Nanobody variants against an AraC-type arabinose-binding/dimerisation domain

The target was an AraC-type arabinose-binding/dimerisation domain-containing protein from Actinomycetota.

Target sequence: MGFTNKSTAETQDFGLAVDRSADLDDITVNFVSIRETHSLKDALAGLPNGQCACPHWGYVLAGTLTVDYGDREESYGPGDAFYMTPGHVPTAEAGSEFVQFSPKDQLAATVAAIQAHMQQLQQA

Starting nanobody, numbered sequentially along the chain: QLQLVESGGGLVQAGGSLRLSCTASGSAYVMGWFRQGPGKEREFVAVINLEAGSTYYVDSVKGRFTISRDNAKNTLYLQMNSLKSEDTAVYYCAAGTLIPGGKRYWGKGTRVTVSS

All structures and binding outcomes here were predicted, and none was measured.

With Asn49→Val + Glu51→Lys + Tyr56→Arg + Arg104→Gln applied to the starting binder, predicted binding was enhanced. Lys51 removed a like-charge pairing with target Asp42, and Val49 put a nonpolar side chain against target Leu16. Gln104 kept a hydrogen bond to the backbone of target Asp13 and added a backbone hydrogen bond with Gln12. Arg56 formed a salt bridge with target Glu36 but sat near the positive Arg35. No single substitution could be credited, and all four were carried forward.

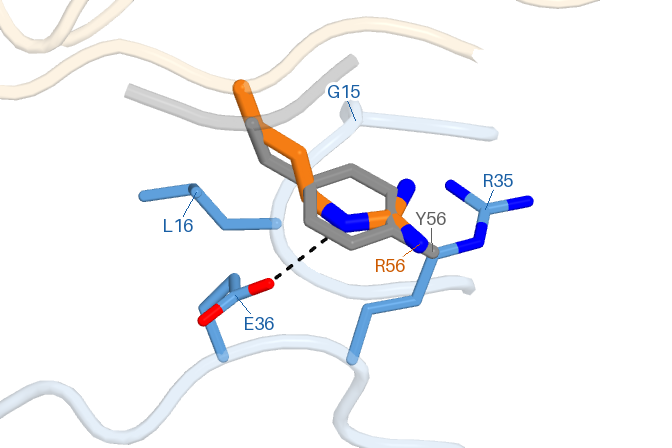
Tyr56→Arg beside target Leu16, Arg35 and Glu36, with the old side chain gray, the new one orange and target residues blue. Here and below, any dashes link polar atoms that lie close in one sampled model; the text counts only contacts that most of the models share.

Given Leu98→Phe, the variant was expected to fall short of the best design so far in binding. Leucine had rested against target Phe14, Leu16 and His38. Phenylalanine lost the histidine contact, and neighboring binder Pro100 came away from target Val32, suggesting that the rigid ring fitted this spot poorly.

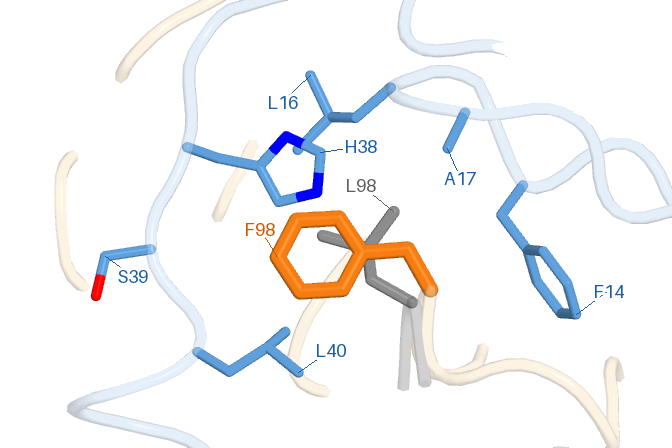
Leu98→Phe with target Phe14, Leu16, His38 and Leu40.

After Gly101→Phe, the binder was predicted to bind far more loosely than the best design so far. The glycine had made a backbone hydrogen bond to target Asp19, whereas the variant could not be placed reliably on the target. The loop may pass too close to the target here to admit a large side chain, or it may need glycine's backbone freedom.

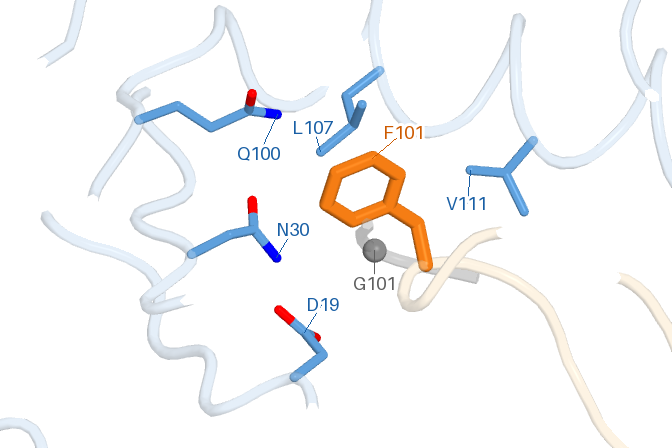
Gly101→Phe with target Asp19, Asn30, Leu107 and Val111.

Val47→Ser made the binder bind worse in the prediction. Valine had lain against target Gly15 and Leu16, while serine made no consistent contact. A small hydroxyl side chain was probably a poor cover for this nonpolar patch, and Val47 was kept.

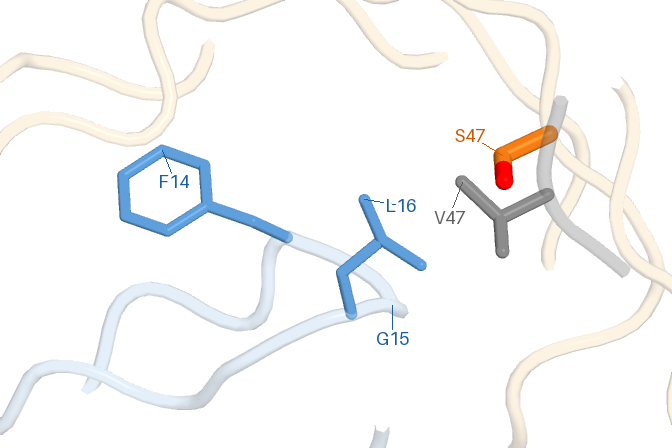
Val47→Ser near target Phe14, Gly15 and Leu16.

The computed effect of Gly26→Thr + Ile99→Tyr + Pro100→Asn + Gly102→Tyr on binding, judged against the best design so far, was a large reduction. Ile99 had contacted target Leu40, Ala43 and Ile114, and Pro100 had met target Asn30, Val32 and Gln100, while both glycines only grazed the surface. The variant had no dependable bound arrangement. Disruption of the binder's third antigen-binding loop, which held three of the substitutions, was a plausible cause, though their effects could not be separated.

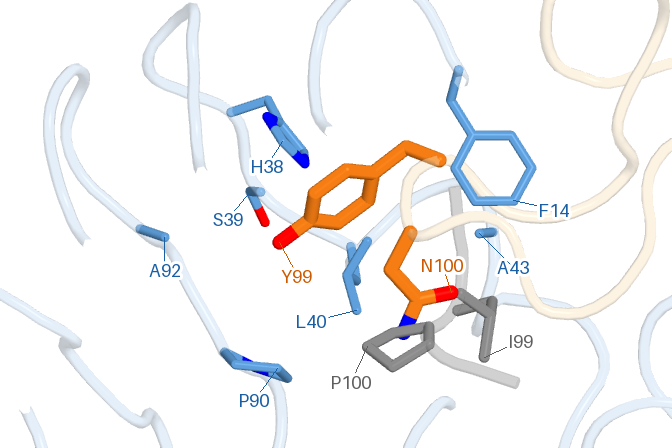
Ile99→Tyr + Pro100→Asn, overlaid on the earlier design's pose, with target Phe14, His38, Leu40 and Ala43.

The Gly96→Arg variant was modelled as a weaker binder than the best design so far. Where glycine had only brushed target Phe14, arginine lay against it, hydrogen-bonded to target Gln12 and formed a salt bridge with Asp19. Nearby contacts shifted: binder Leu98 traded target Leu16 for Leu40, and binder Ile99 lost target Ala43. The new polar bonds apparently did not repay the cost of accommodating a long, charged side chain.

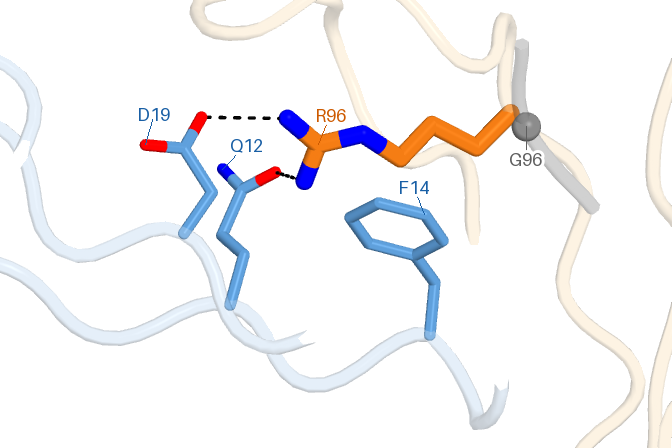
Gly96→Arg with target Gln12, Phe14 and Asp19.

With Arg56→Asn applied, predicted binding was roughly maintained. The salt bridge to target Glu36 became a hydrogen bond, and the like-charge pairing with target Arg35 disappeared. Losing an attraction and a repulsion together may have left little net change. The substitution was not carried forward.

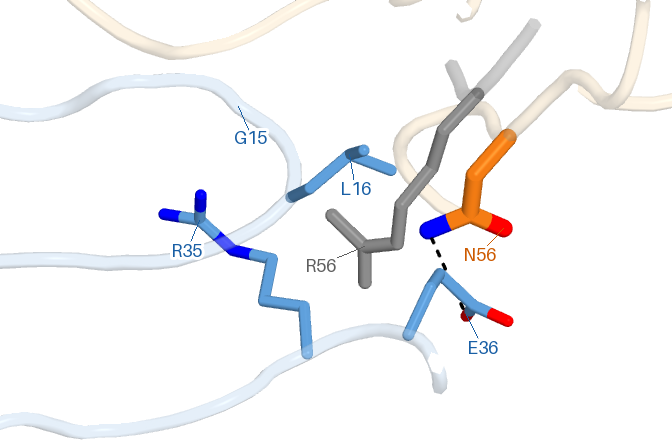
Arg56→Asn beside target Leu16, Arg35 and Glu36.

Given Arg56→Tyr, the variant was expected to surpass the best design so far in binding. Tyrosine, the starting residue, gave up the salt bridge and settled against target Leu16 and Glu36. A neutral ring could plausibly cover the leucine without repelling target Arg35. This variant became the best design so far, and it suggested that the first variant's gain had come from among its other three substitutions.

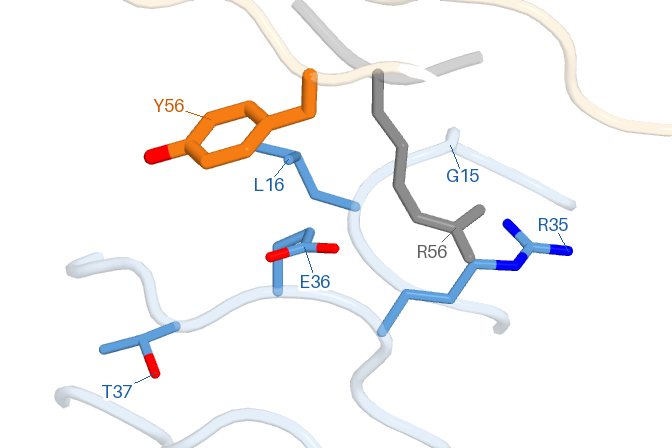
Arg56→Tyr beside target Leu16, Arg35, Glu36 and Thr37.

After Leu98→Val, the binder was predicted to bind about as before. Valine preserved leucine's contacts with target Phe14 and Leu16 and also reached His38, while binder Thr97 lost target Met118. The position seemed to tolerate a shorter aliphatic side chain, but with no clear gain, Leu98 stayed.

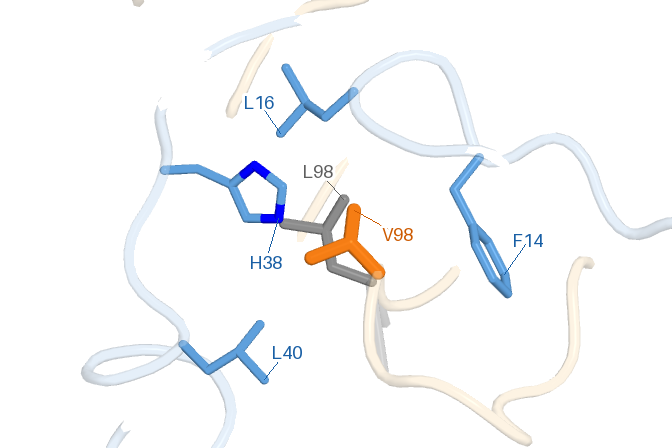
Leu98→Val with target Phe14, Leu16, His38 and Leu40.

Ile99→Pro made modelled binding far worse than that of the best design so far. Isoleucine had occupied a hydrophobic patch formed by target Leu40, Ala43, Leu44 and Ile114. Proline instead lay against target Phe14, Ala17 and Asp19, and binder Gln104 lost its backbone hydrogen bond with target Gln12. The constrained residue probably redirected the loop away from the patch.

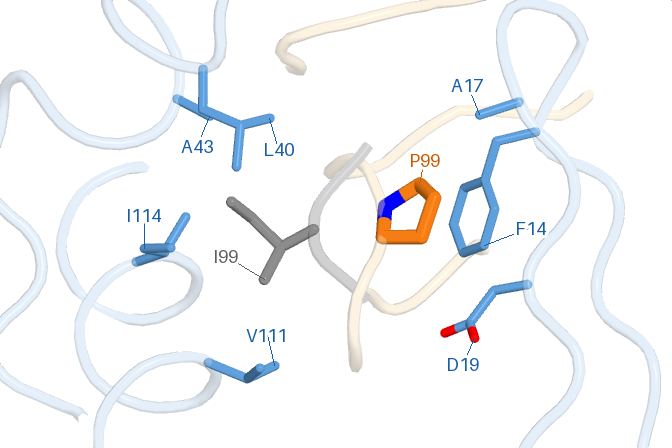
Ile99→Pro with target Phe14, Ala17, Asp19, Leu40 and Ile114.

The predicted effect of Thr97→Met on binding, judged against the best design so far, was a large reduction. Threonine had sat against Ile114 and Met118 on a target helix, and methionine contacted Ile114 and Gln115 there instead. Binder Tyr29 also lost target Met118, and binder Ile99 exchanged target Ala43 for Val111. The longer side chain may have altered how the binder sat on the helix, although these shifts did not fully explain so large a drop.

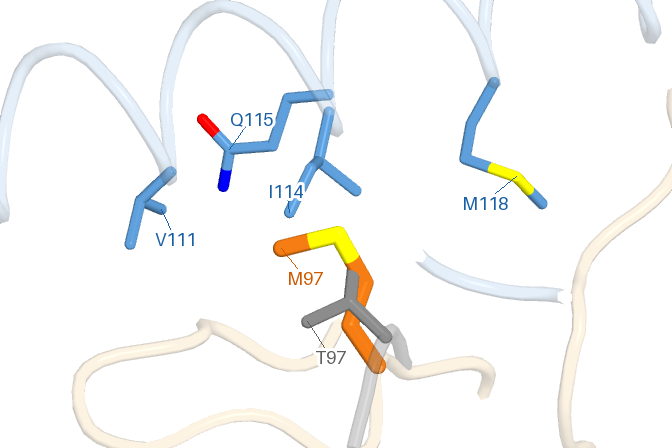
Thr97→Met with target Val111, Ile114, Gln115 and Met118.

The Val47→Leu variant was computed to be a weaker binder than the best design so far. Valine had rested on target Leu16, and leucine touched both Gly15 and Leu16, so the contacts alone did not account for the loss. Taken with the serine variant, the result suggested that this position needed a nonpolar side chain of about valine's size and shape. Val47 was again kept.

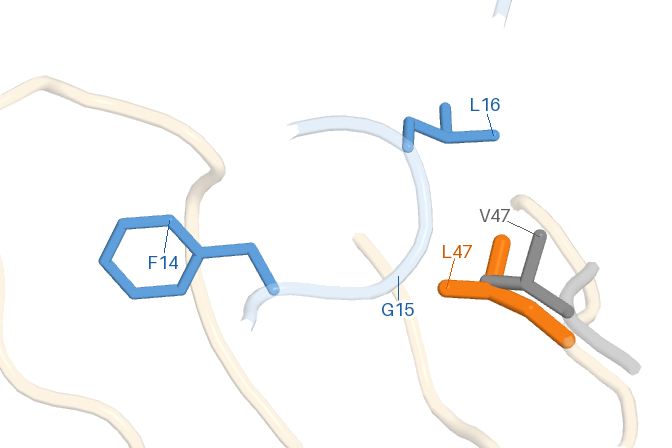
Val47→Leu near target Phe14, Gly15 and Leu16.

With Leu98→Phe applied, this time to the design carrying Tyr56, predicted binding was greatly reduced. The ring kept target Phe14 but lost Leu16. Despite some new contacts elsewhere, binder Ile99 left target Leu40 and Ala43, and binder Phe44 left target Arg35. In both backgrounds, aromatic bulk at this position appeared to unsettle the nearby loop residues.

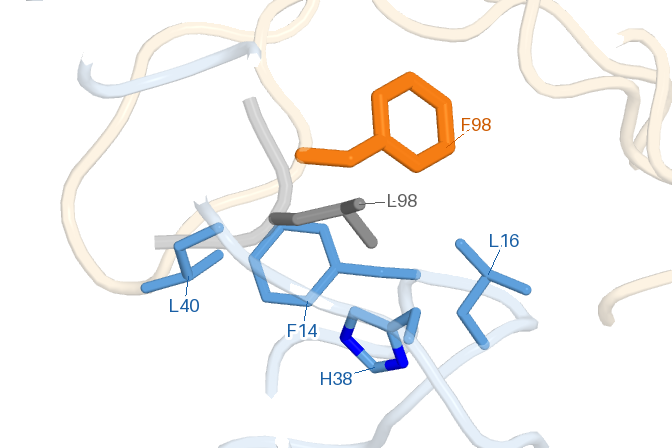
Leu98→Phe with target Phe14, Leu16, His38 and Leu40.

Given Ile99→Phe, the variant was expected to fall far short of the best design so far in binding. Isoleucine had fitted against target Leu40, Ala43, Leu44 and Ile114, but with phenylalanine no trustworthy complex emerged. Both side chains are hydrophobic, so shape was the likelier issue: a patch that accepted a branched aliphatic group may have had no room for a broad, flat ring. Ile99 stayed.

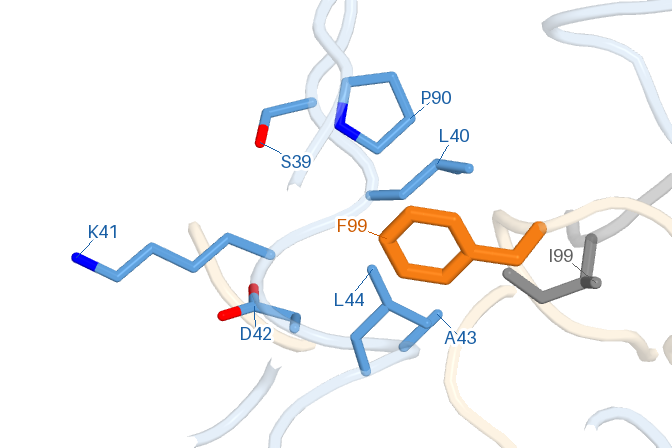
Ile99→Phe, overlaid on the earlier design's pose, with target Leu40, Ala43, Leu44 and Pro90.

After Gly26→Lys + Lys51→Leu + Pro100→Ala + Gly102→Met, the binder was predicted to bind far more loosely than the best design so far. Lys51 had lain against target Asp42 and Pro100 against target Asn30 and Val32. Gly26 had only skimmed target Gln122, as had Gly102 with target Phe14, Gln12 and Val111. The variant's position on the target was uncertain. It had lost a positive charge beside an acidic residue, given up proline's rigidity and gained bulk at two glycines, and any of these could have contributed.

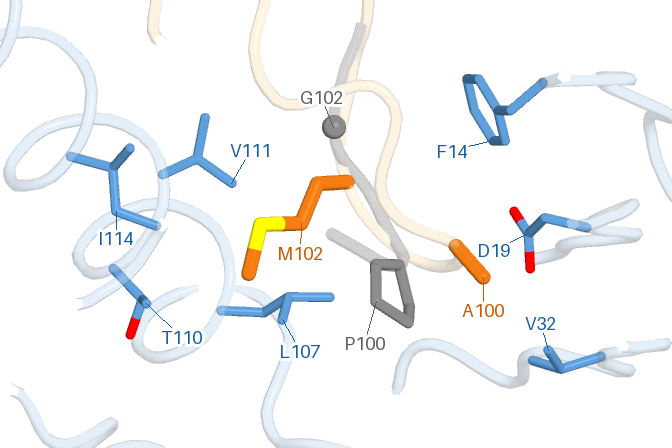
Pro100→Ala + Gly102→Met with target Phe14, Asp19, Val32 and Val111.

Gly26→Ala + Tyr29→Gln + Tyr56→Arg + Gly101→Phe made computed binding far worse than that of the best design so far. Tyr29 had covered target Asp42, Ala43 and Met118, Tyr56 had met target Leu16 and Glu36, and the Gly101 backbone had bonded to target Asp19. The variant yielded no reliable model of the complex. Gly101→Phe alone had done the same in an earlier design and may have been enough here, so little could be concluded about positions 26 and 29.

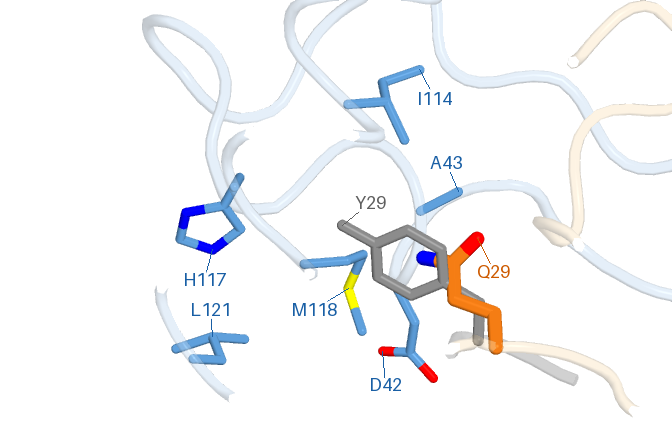
Tyr29→Gln with target Asp42, Ala43, Met118 and Leu121.

The modelled effect of Pro100→Arg on binding, judged against the best design so far, was a large reduction. Proline had sat against Asn30 and Val32 on a target strand, and the arginine variant could not be positioned with confidence. A long, charged side chain probably did not fit where the compact ring had been, and the loop may also have depended on proline to hold its shape.

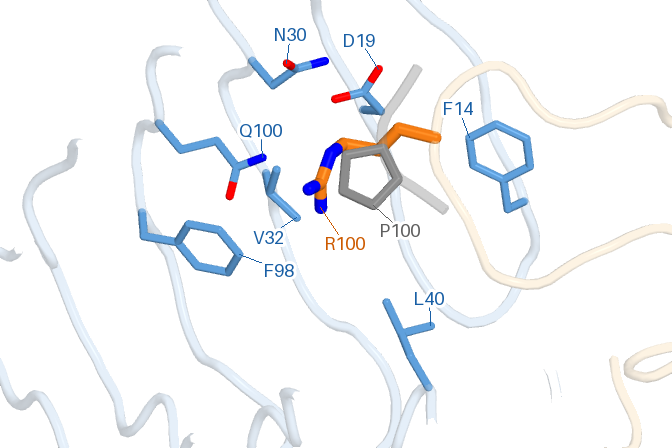
Binder Pro100→Arg with target Phe14, Asp19, Asn30, Val32 and Gln100.

The Leu98→Pro variant was predicted to be a stronger binder than the best design so far. Proline kept leucine's contact with target Phe14 and gave up Leu16, which binder Val30 now touched. Binder Tyr29 gained a hydrogen bond to the backbone of target Ser39, binder Ile99 exchanged target Ala43 for Val111, and binder Thr97 came away from target Ile114 and Met118. Since proline itself touched less of the target, the benefit may have come from stiffening the loop in a shape that seated the binder better. The substitution was carried forward.

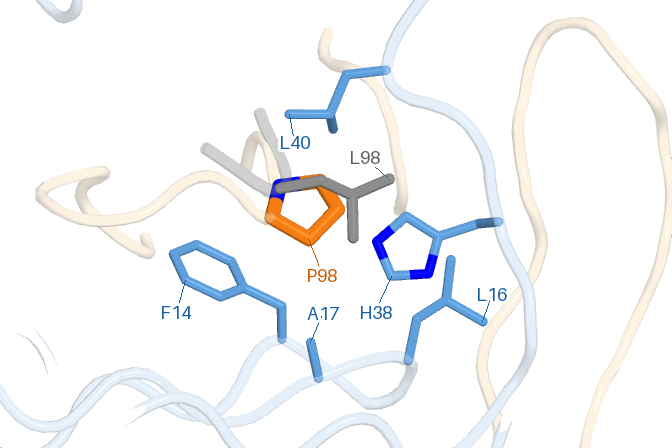
Leu98→Pro with target Phe14, Leu16, His38 and Leu40.

This last variant was the best design overall. It differed from the starting nanobody by Asn49→Val + Glu51→Lys + Leu98→Pro + Arg104→Gln and was predicted to bind far better, with a confidently modelled interface in which binder Lys51 formed a salt bridge with target Asp42.

Final sequence: QLQLVESGGGLVQAGGSLRLSCTASGSAYVMGWFRQGPGKEREFVAVIVLKAGSTYYVDSVKGRFTISRDNAKNTLYLQMNSLKSEDTAVYYCAAGTPIPGGKQYWGKGTRVTVSS

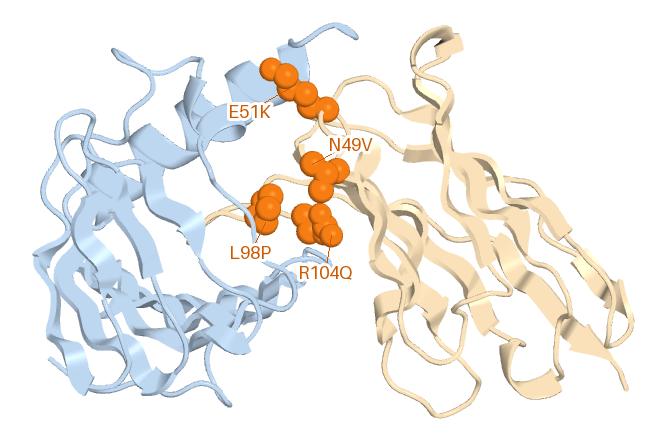
The whole final complex, with the target pale blue, the binder pale orange and the side chains that differ from the start as orange spheres.

Against this target, the predictions favored a binder whose third antigen-binding loop carried much of the interface through compact, closely fitting residues. Pro98 lay on target Phe14, Ile99 met the hydrophobic patch of target Leu40, Val111 and Ile114, and Pro100 rested on target Asn30, Val32 and Gln100. At position 98, proline was preferred to leucine, valine was about equal to leucine, and phenylalanine was worse. Position 99 did best with the branched aliphatic isoleucine. Backbone hydrogen bonds tied the loop down, from binder Gly101 to target Asp19, from binder Lys103 to target Gln115, and from binder Gln104 to target Gln12 and Asp13.

Outside that loop, the predictions favored uncharged, largely nonpolar cover for target Gly15 and Leu16, with valine at binder position 47 and tyrosine at 56. Val49 on the same leucine, a positive Lys51 facing target Asp42 and a neutral Gln104 were favored as a group, though never tested separately. Binder Tyr29, Phe34 and Phe44 added aromatic contacts whose individual worth was also untested. The predictions argued against large side chains at binder positions 96 to 101, even where they added a salt bridge, and against proline at 99, serine or leucine at 47, and arginine at 56 beside target Arg35.